Engineer: The target is small ribosomal subunit protein uS15 from Pseudothermotoga lettingae: MNQEEKKKIIEQFRINEKDTGSAEVQVAILTARIRHLTEHLKAHPKDFHSRRGLMKMVGRRRKLLRYLRKSNPESYKSLIEKLNLRG

The starting binder is a 124-residue nanobody: QVQLQESGGGLVQPGGSLRLSCAASGFTSDEVMGSWVRQAPGEGREWVSDIILEIGYIFYADSVKGRFTIARDNVKNTLYLLMDSLKSDDTAVYYCARVTLDDDDDSDDFVYHWGQGTQVTVSS

Modelled complex:
């Protein structure tokens, strides 16, 4: 993911103008990275190193979403809808 | 602690089919991947298939692609391996793994929970 793409995601999901690292922003960045890496793996299924990275990102996103669901349920629900995540 | 029990192995003729099951108890919400691995006599372990649970994306080894199907039943907490068109080269002990993230810190470590294995024998 390039810096322009990352900047667009931060601007779209920031909770205020100073936000560069909230759970909402981190989940959004991770979702984009997960989607990019998943497409790479469709073309390169034997890239086991990248599969391990995918598992790490999926796990990290799950932990952040669990935190957000407890700490700010309305933000969690909005984020899930905006990112078209399951559930 | 997660406990795994594989079942469904056995003796089958070439071209036959089997369904392996891997039931889990003590399942955690931190599971990120289900996996099947096999080991033929006198050989090292061979990866067979993975499913990344959050996204449902599935990977197969070339040797089984098109013949084997990995699946999960969330209600029963059971991972399956459906094996079709079996060959003598598929003879092995099949192990299920359920993989969780280490929850203690920001570590990159995974915790692998292995079953005891189930024997699949394909004989002519």
């Amino acid at each position: 993911m390039n810096q322009e793409e990352k900047k667009k995601i931060i601007e779209q999901f920031r909770i205020n103008e100073k936000d560069t690292g909230s759970a909402e922003v981190q989940v959004a960045i991770l979702t984009a990275r997960i989607r990019h890496l998943t497409e790479h793996l469709k073309a390169h299924p034997k890239d086991f190193h990248s599969r391990r990275g995918l598992m790490k990102m999926v796990g990290r996103r799950r932990k952040l979403l669990r935190y957000l669901r407890k700490s700010n349920p309305e933000s969690y629900k909005s984020l899930i809808e905006k990112l078209n995540l399951r559930g | 602690q997660v406990q795994l029990q594989e079942s469904g192995g056995g003796l089958v003729q070439p071209g036959g089919s089997l369904r392996l099951s891997c039931a889990a108890s003590g399942f955690t919400s931190d599971e990120v991947m289900g996996s099947w691995v096999r080991q033929a006599p006198g050989e090292g372990r061979e990866w067979v298939s993975d499913i990344i649970l959050e996204i449902g994306y599935i990977f197969y080894a070339d040797s089984v692609k098109g013949r084997f199907t990995i699946a999960r039943d969330n209600v029963k907490n059971t991972l399956y391996l459906l094996m079709d068109s079996l060959k003598s080269d598929d003879t092995a002990v099949y192990y299920c793994a359920r993989v969780t993230l280490d929850d203690d810190d920001d570590s990159d470590d995974f915790v692998y929970h292995w079953g005891q294995g189930t024997q699949v024998t394909v004989s002519s």

How does it sit on the target?

Analyst: All structures and binding outcomes here are computed, with no measured affinities behind them. Numbering runs sequentially along each chain, not by an antibody scheme.

The nanobody covers a largely helical, positively charged surface. Its D30, D50, E54, D62 and D103 form salt bridges with target R66, R51, R62, K46 and K63, respectively. Binder M33, I52, I55 and F110 cover a hydrophobic patch made of target L54, M55 and V58, while framework W47 rests against target F48 and R51. This design is our first template, meaning the best so far, on which each mutant is built.

Engineer: Up, down, or flat: binding after L101I?

Analyst: Flat, by prediction. In CDR3, either isomer lies against target G59 and K63, so the position of the branch seems unimportant. The template stays.

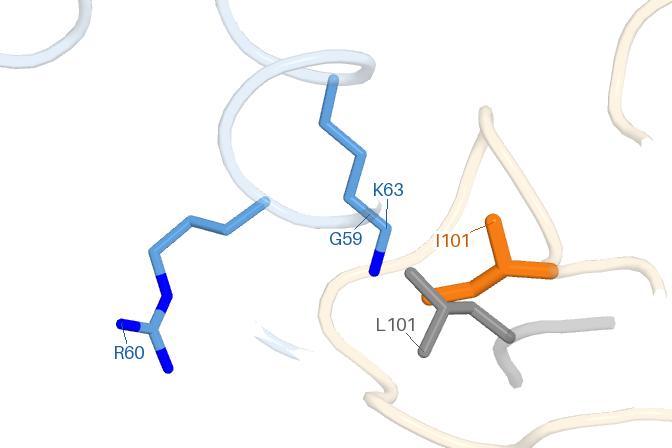
L101I beside target G59, R60 and K63, with the old side chain gray, the new one orange and target residues blue. The close-ups each come from a single predicted structure, whose polar contacts are dashed; the description keeps to bonds found in a majority of the models.

Engineer: Is the E31Y mutant a worse binder than the template?

Analyst: No, it is predicted to bind about the same. This CDR1 residue hydrogen-bonds to target R62 through its backbone, which tyrosine can do equally well. Binder D108 loses its contact with target K56, and the template keeps E31.

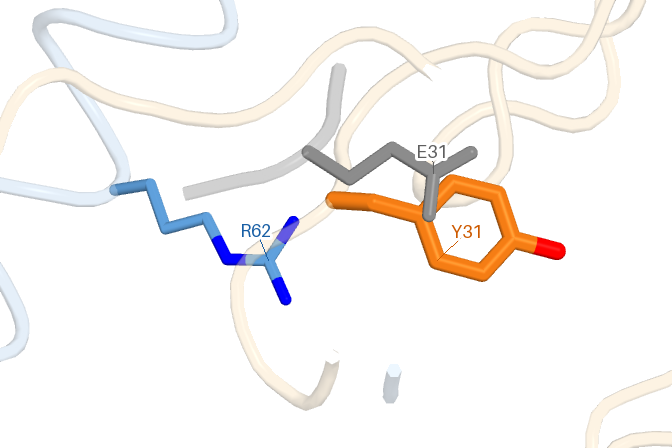
E31Y beside target R62.

Engineer: Following D105G, how does the mutant compare with the template?

Analyst: Its modelled binding is comparable. Neither aspartate nor glycine holds a lasting contact with the target here. Binder D109 gains a salt bridge to target R52 without evident benefit, so D105 stays.

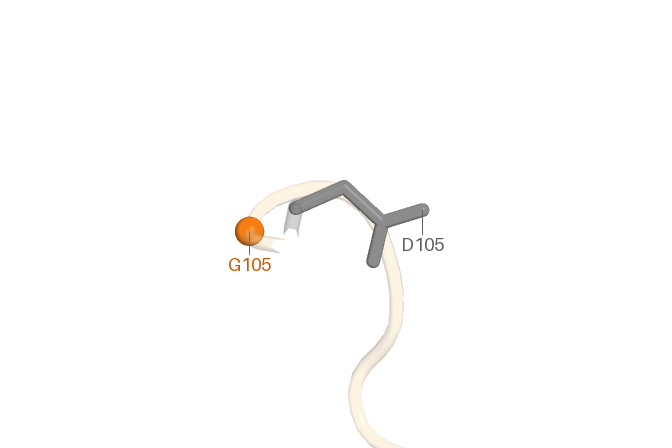
D105G, with no target residue near enough to draw.

Engineer: After V99I, does binding go down?

Analyst: No, it is predicted to stay level. Neither residue at this CDR3 position consistently reaches the target, and the extra methyl group is not carried forward.

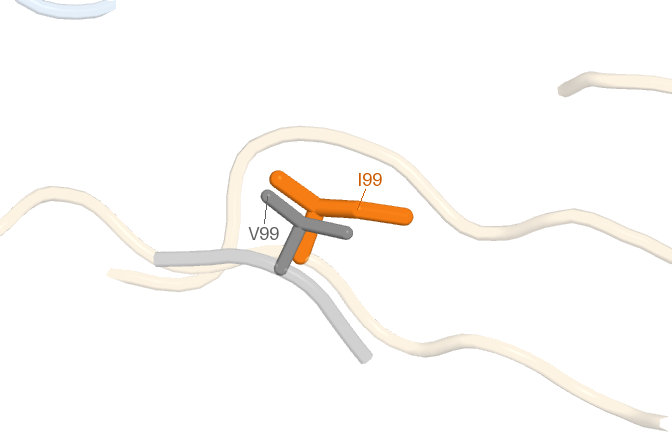
V99I, with no target residue in drawing range.

Engineer: What is the expected outcome of D109E?

Analyst: Probably unchanged binding. The longer acid, like the shorter, finds no stable partner on the target. Binder W47 comes away from target R51, and the template stands.

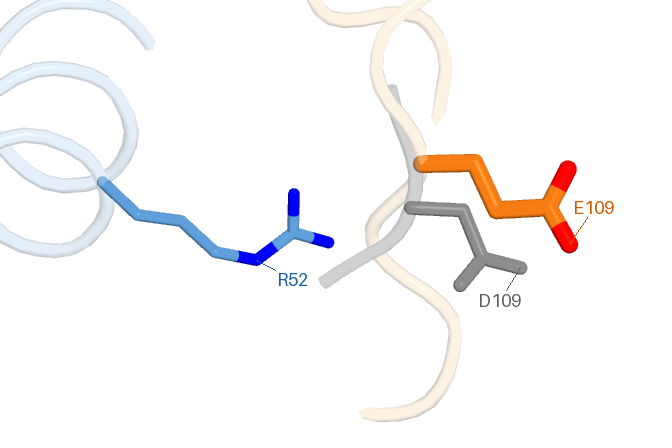
D109E near target R52.

Engineer: True or false: with I55P, the mutant no longer binds as well as the template.

Analyst: False; it is predicted to bind just as well. Isoleucine in CDR2 touches target L54 and V58, whereas proline makes no lasting contact. That packing appears dispensable here, although the template keeps isoleucine.

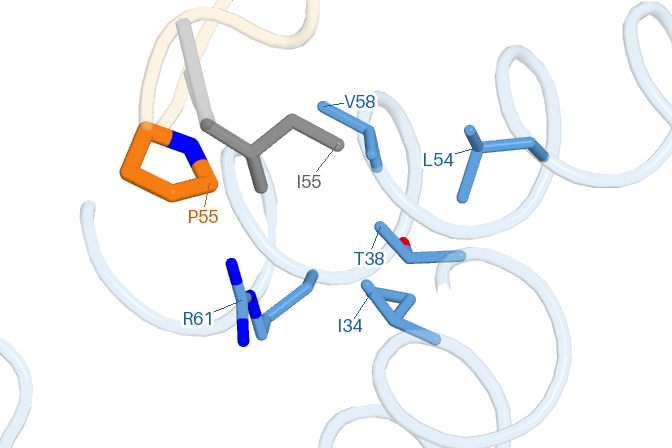
I55P with target I34, T38, L54, V58 and R61.

Engineer: Up, down, or flat after E54N with D108Q?

Analyst: Flat in the prediction. Binder N54 still touches target V58, but trades the salt bridge to R62 and a backbone hydrogen bond to R86 for packing against R62 and hydrogen bonds to R61 and the G87 backbone. Binder Q108 only grazes target R52, K56 and R60, where aspartate rests on K56, and binder W47 leaves target F48. The new hydrogen bonds may offset the lost charges. Neither substitution is kept.

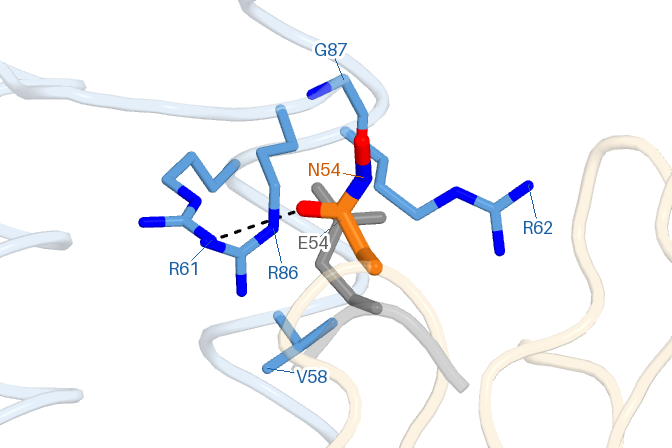
E54N with target V58, R61, R62, R86 and G87.

Engineer: Does S29R make a worse binder than the template?

Analyst: No, predicted binding is about the same. The backbone hydrogen bond to target R62 persists and another forms to target R66, apparently adding little. The starting design remains the template.

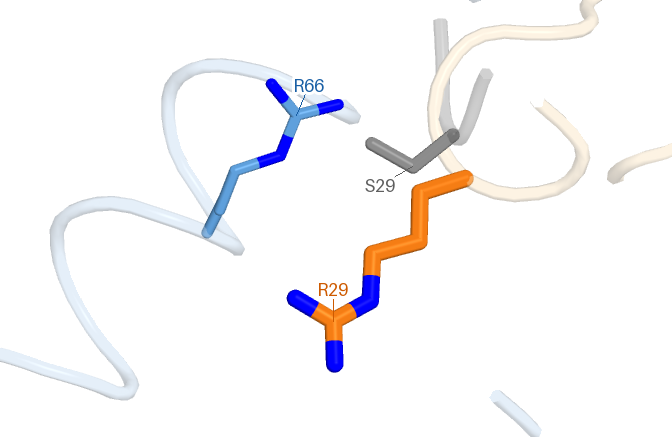
S29R near target R66.

Engineer: Following F110L, how does binding compare?

Analyst: It is predicted to be far better, and this mutant becomes the template. Phenylalanine in CDR3 lies against target R52, M55 and K56, while leucine keeps only M55 and K56. Elsewhere, binder V99 now meets target M55, and binder D30 and S107 gain backbone hydrogen bonds to target R62 and K63, respectively. A smaller, still hydrophobic side chain may let the loops settle closer to the helix.

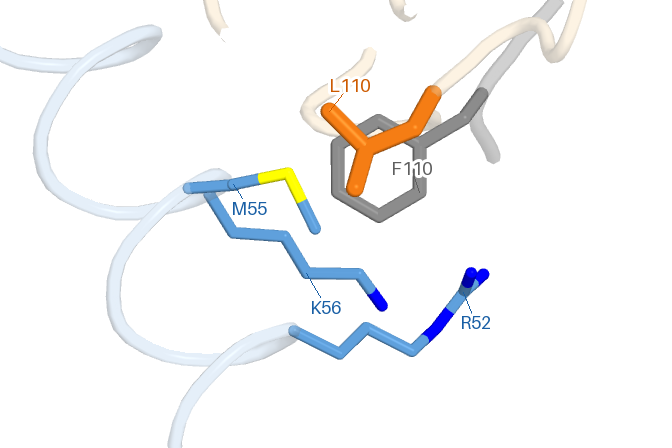
F110L with target R52, M55 and K56.

Engineer: After L53P with I55V, does binding go down?

Analyst: No, it goes up in the prediction, and both substitutions enter the template. Binder position 53 has no lasting target contact either way, while position 55 shifts from target L54 to I34. Binder E54 gains a salt bridge to target R61, though W47 loses target F48. Proline restricts the backbone and valine trims bulk, which might reshape CDR2 favorably, but neither can be credited alone.

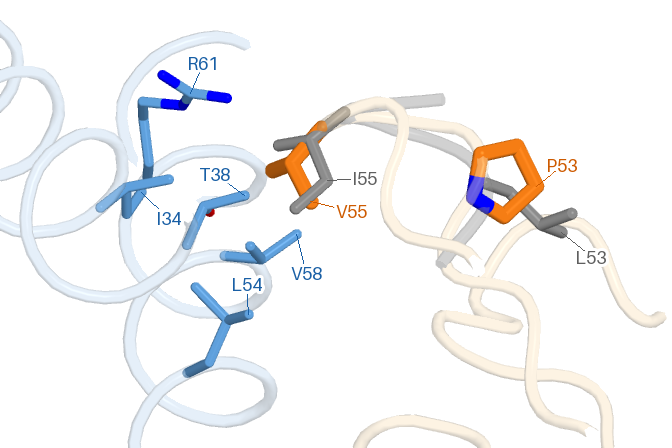
I55V and L53P with target I34, T38, L54, V58 and R61.

Engineer: What is expected from Y57Q with D104S?

Analyst: Probably diminished binding, so both are dropped. Binder Y57 lies on target L41, whereas glutamine meets target T38 and K42. Binder position 104 keeps its backbone hydrogen bond to target K63 but loses its charge. Binder M33, V55 and D108 lose contact with target R51, I34 and K56, respectively, despite gains that include a salt bridge from binder D30 to target R66. The missing ring, the missing charge or both could be responsible.

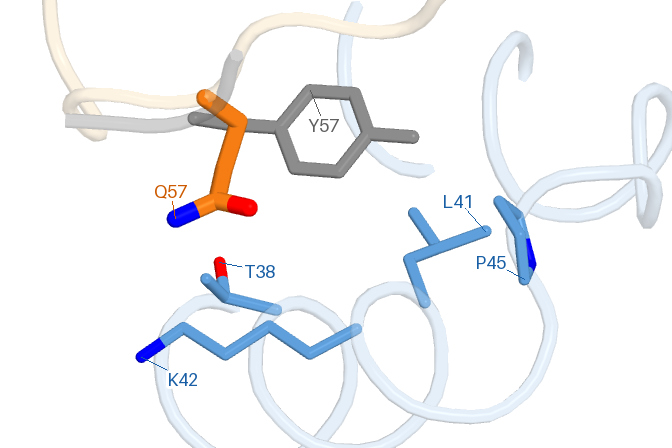
Y57Q with target T38, L41, K42 and P45.

Engineer: True or false: with D108E and L110Y, the mutant no longer binds as well as the template.

Analyst: True, it is predicted to bind far less well. Binder E108 only brushes target K56, against which aspartate packs. Binder Y110 still touches target M55 and K56 and adds hydrogen bonds to their backbone, and binder V55 and Y57 gain contacts too. However, binder V99 loses target M55, and binder W47 and D50 stop packing against target R51. Restoring an aromatic ring may prop the interface apart, though its effect is not isolated. The template stays.

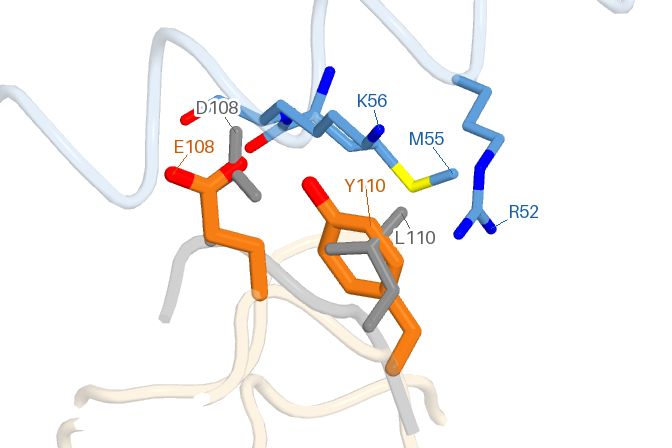
L110Y and D108E with target R52, M55 and K56.

Engineer: Up, down, or flat after I52L with V99K?

Analyst: Far down, by prediction, and neither is kept. Binder L52 retains target L54 and adds M55, but binder K99 scarcely reaches the M55 side chain that valine sits against. Binder M33, W47 and D50 all lose packing with target R51, although binder Y57 picks it up. A lysine beside a hydrophobic patch on a positive surface is plausibly costly, but I52L may share the blame.

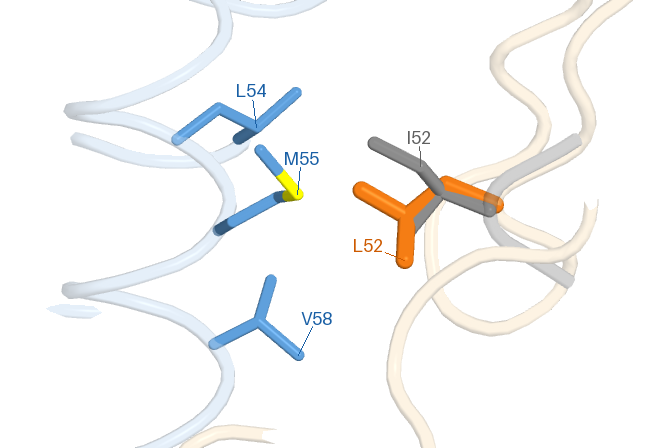
I52L with target L54, M55 and V58.

Engineer: Is the F59A mutant a worse binder than the template?

Analyst: No, it is predicted to bind better and becomes the template. Phenylalanine in CDR2 rests on target P45, which alanine hardly reaches. Binder W47 moves from target R51 to F48, and binder Y57 gains packing with target K42 and a hydrogen bond to the backbone of target L41. Removing the ring seems to give its aromatic neighbors room to fit.

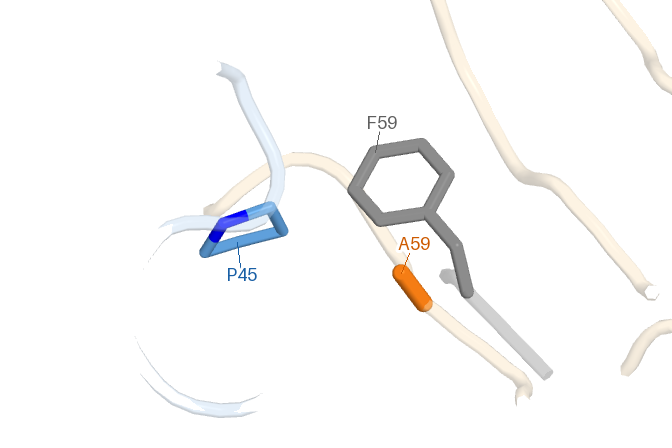
F59A near target P45.

Engineer: Following D102N, how does the mutant compare?

Analyst: It binds comparably in the model. A glancing contact with target K63 becomes a backbone hydrogen bond, which needs no side-chain charge. The template keeps D102.

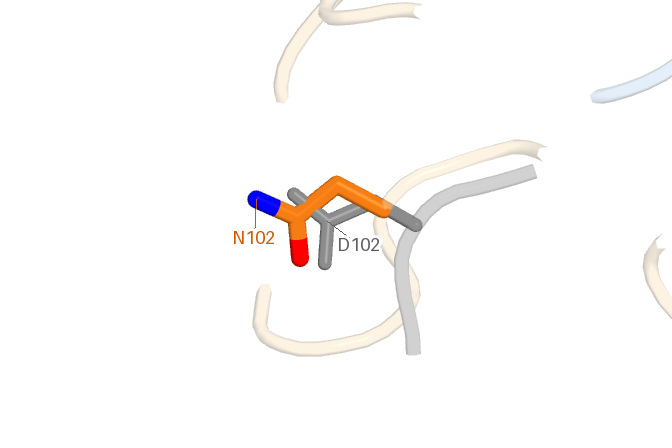
D102N, with no target residue close enough to show.

Engineer: After Y57V with D105E, does binding go down?

Analyst: Yes, it is predicted to go down. Valine gives up tyrosine's packing with target L41 and K42 and its hydrogen bond to the L41 backbone, merely skimming target T38 and L54. Either acid at binder position 105 pairs with target R66. Binder V32 loses target V58, and new salt bridges from binder D30 and D62 do not rescue the mutant. The contacts suggest that losing tyrosine matters, though the pair cannot prove it. Both substitutions are dropped.

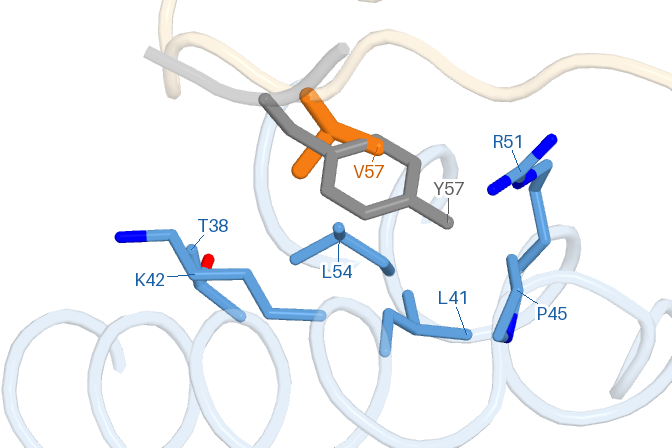
Y57V with target T38, L41, K42, P45, R51 and L54.

Engineer: What is the expected outcome of Y112M?

Analyst: Probably unchanged binding. This CDR3 tyrosine only grazes target M55, and methionine holds no contact, so there seems little to lose. The template is unchanged.

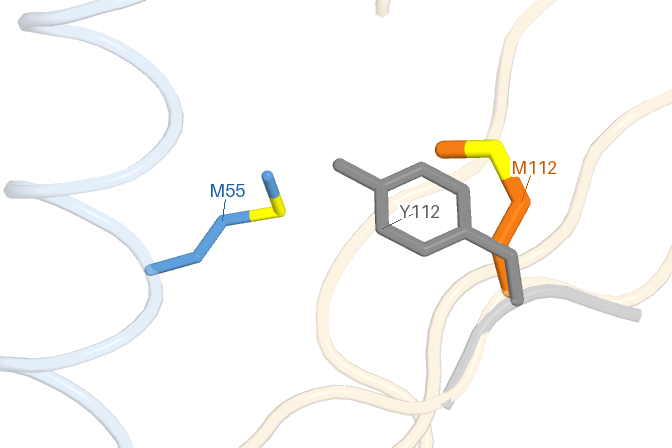
Y112M near target M55.

Engineer: True or false: with E54Q and L101Q, the mutant no longer binds as well as the template.

Analyst: False; its computed binding is just as good. Binder Q54 keeps target V58 but loses the salt bridges to R61 and R62. Binder Q101 keeps target G59 and exchanges R62 for K63. Binder I52 gains target L54, while binder E31 and V32 lose contacts. The contacts do not explain why these losses cost so little. Neither substitution is kept.

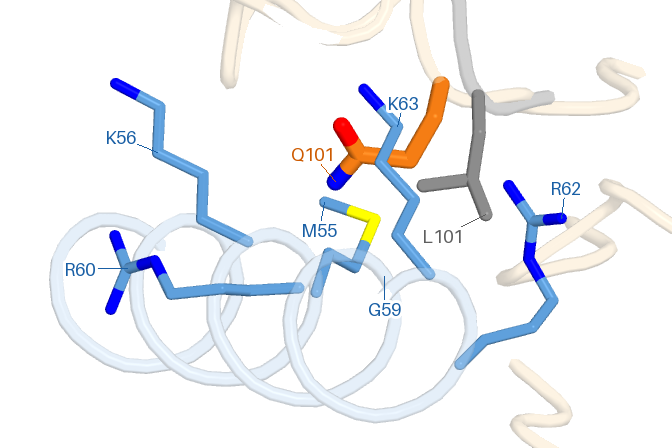
L101Q with target M55, K56, G59, R60, R62 and K63.

Engineer: Which design ranks best overall?

Analyst: The one carrying L53P, I55V, F59A and F110L. Its interface is confidently modelled, and it is predicted to bind far better than the start: QVQLQESGGGLVQPGGSLRLSCAASGFTSDEVMGSWVRQAPGEGREWVSDIIPEVGYIAYADSVKGRFTIARDNVKNTLYLLMDSLKSDDTAVYYCARVTLDDDDDSDDLVYHWGQGTQVTVSS

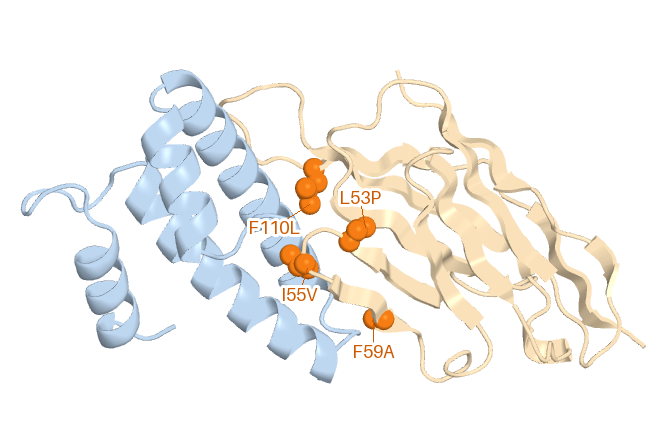
The final complex, with the target pale blue, the binder pale orange and side chains that differ from the start as orange spheres.

Engineer: What does this target want from a binder?

Analyst: The predictions favor a compact hydrophobic center. Binder V32, M33, V99 and L110 gather around target M55, and leucine in place of phenylalanine at 110 is the clearest single gain. In CDR2 they favor P53 and V55 together, a small residue at 59, and probably tyrosine at 57 against target L41 and K42, with framework W47 covering target P45, K46 and F48.

Around that center, binder acids meet target arginines: D50 with R51, E54 with R61 and R62, D105 with R66, and D108 with R60. Backbone hydrogen bonds from CDR1 and CDR3 hold target R62 and K63. Not every charge seems necessary, since both mutants with a neutral amide at binder position 54 rank level.

The predictions argue against an aromatic ring at binder position 110 and, on the evidence of paired substitutions only, against lysine at 99 or replacing Y57. They favor side chains that let the whole interface settle, even when the substituted residue itself touches less of the target.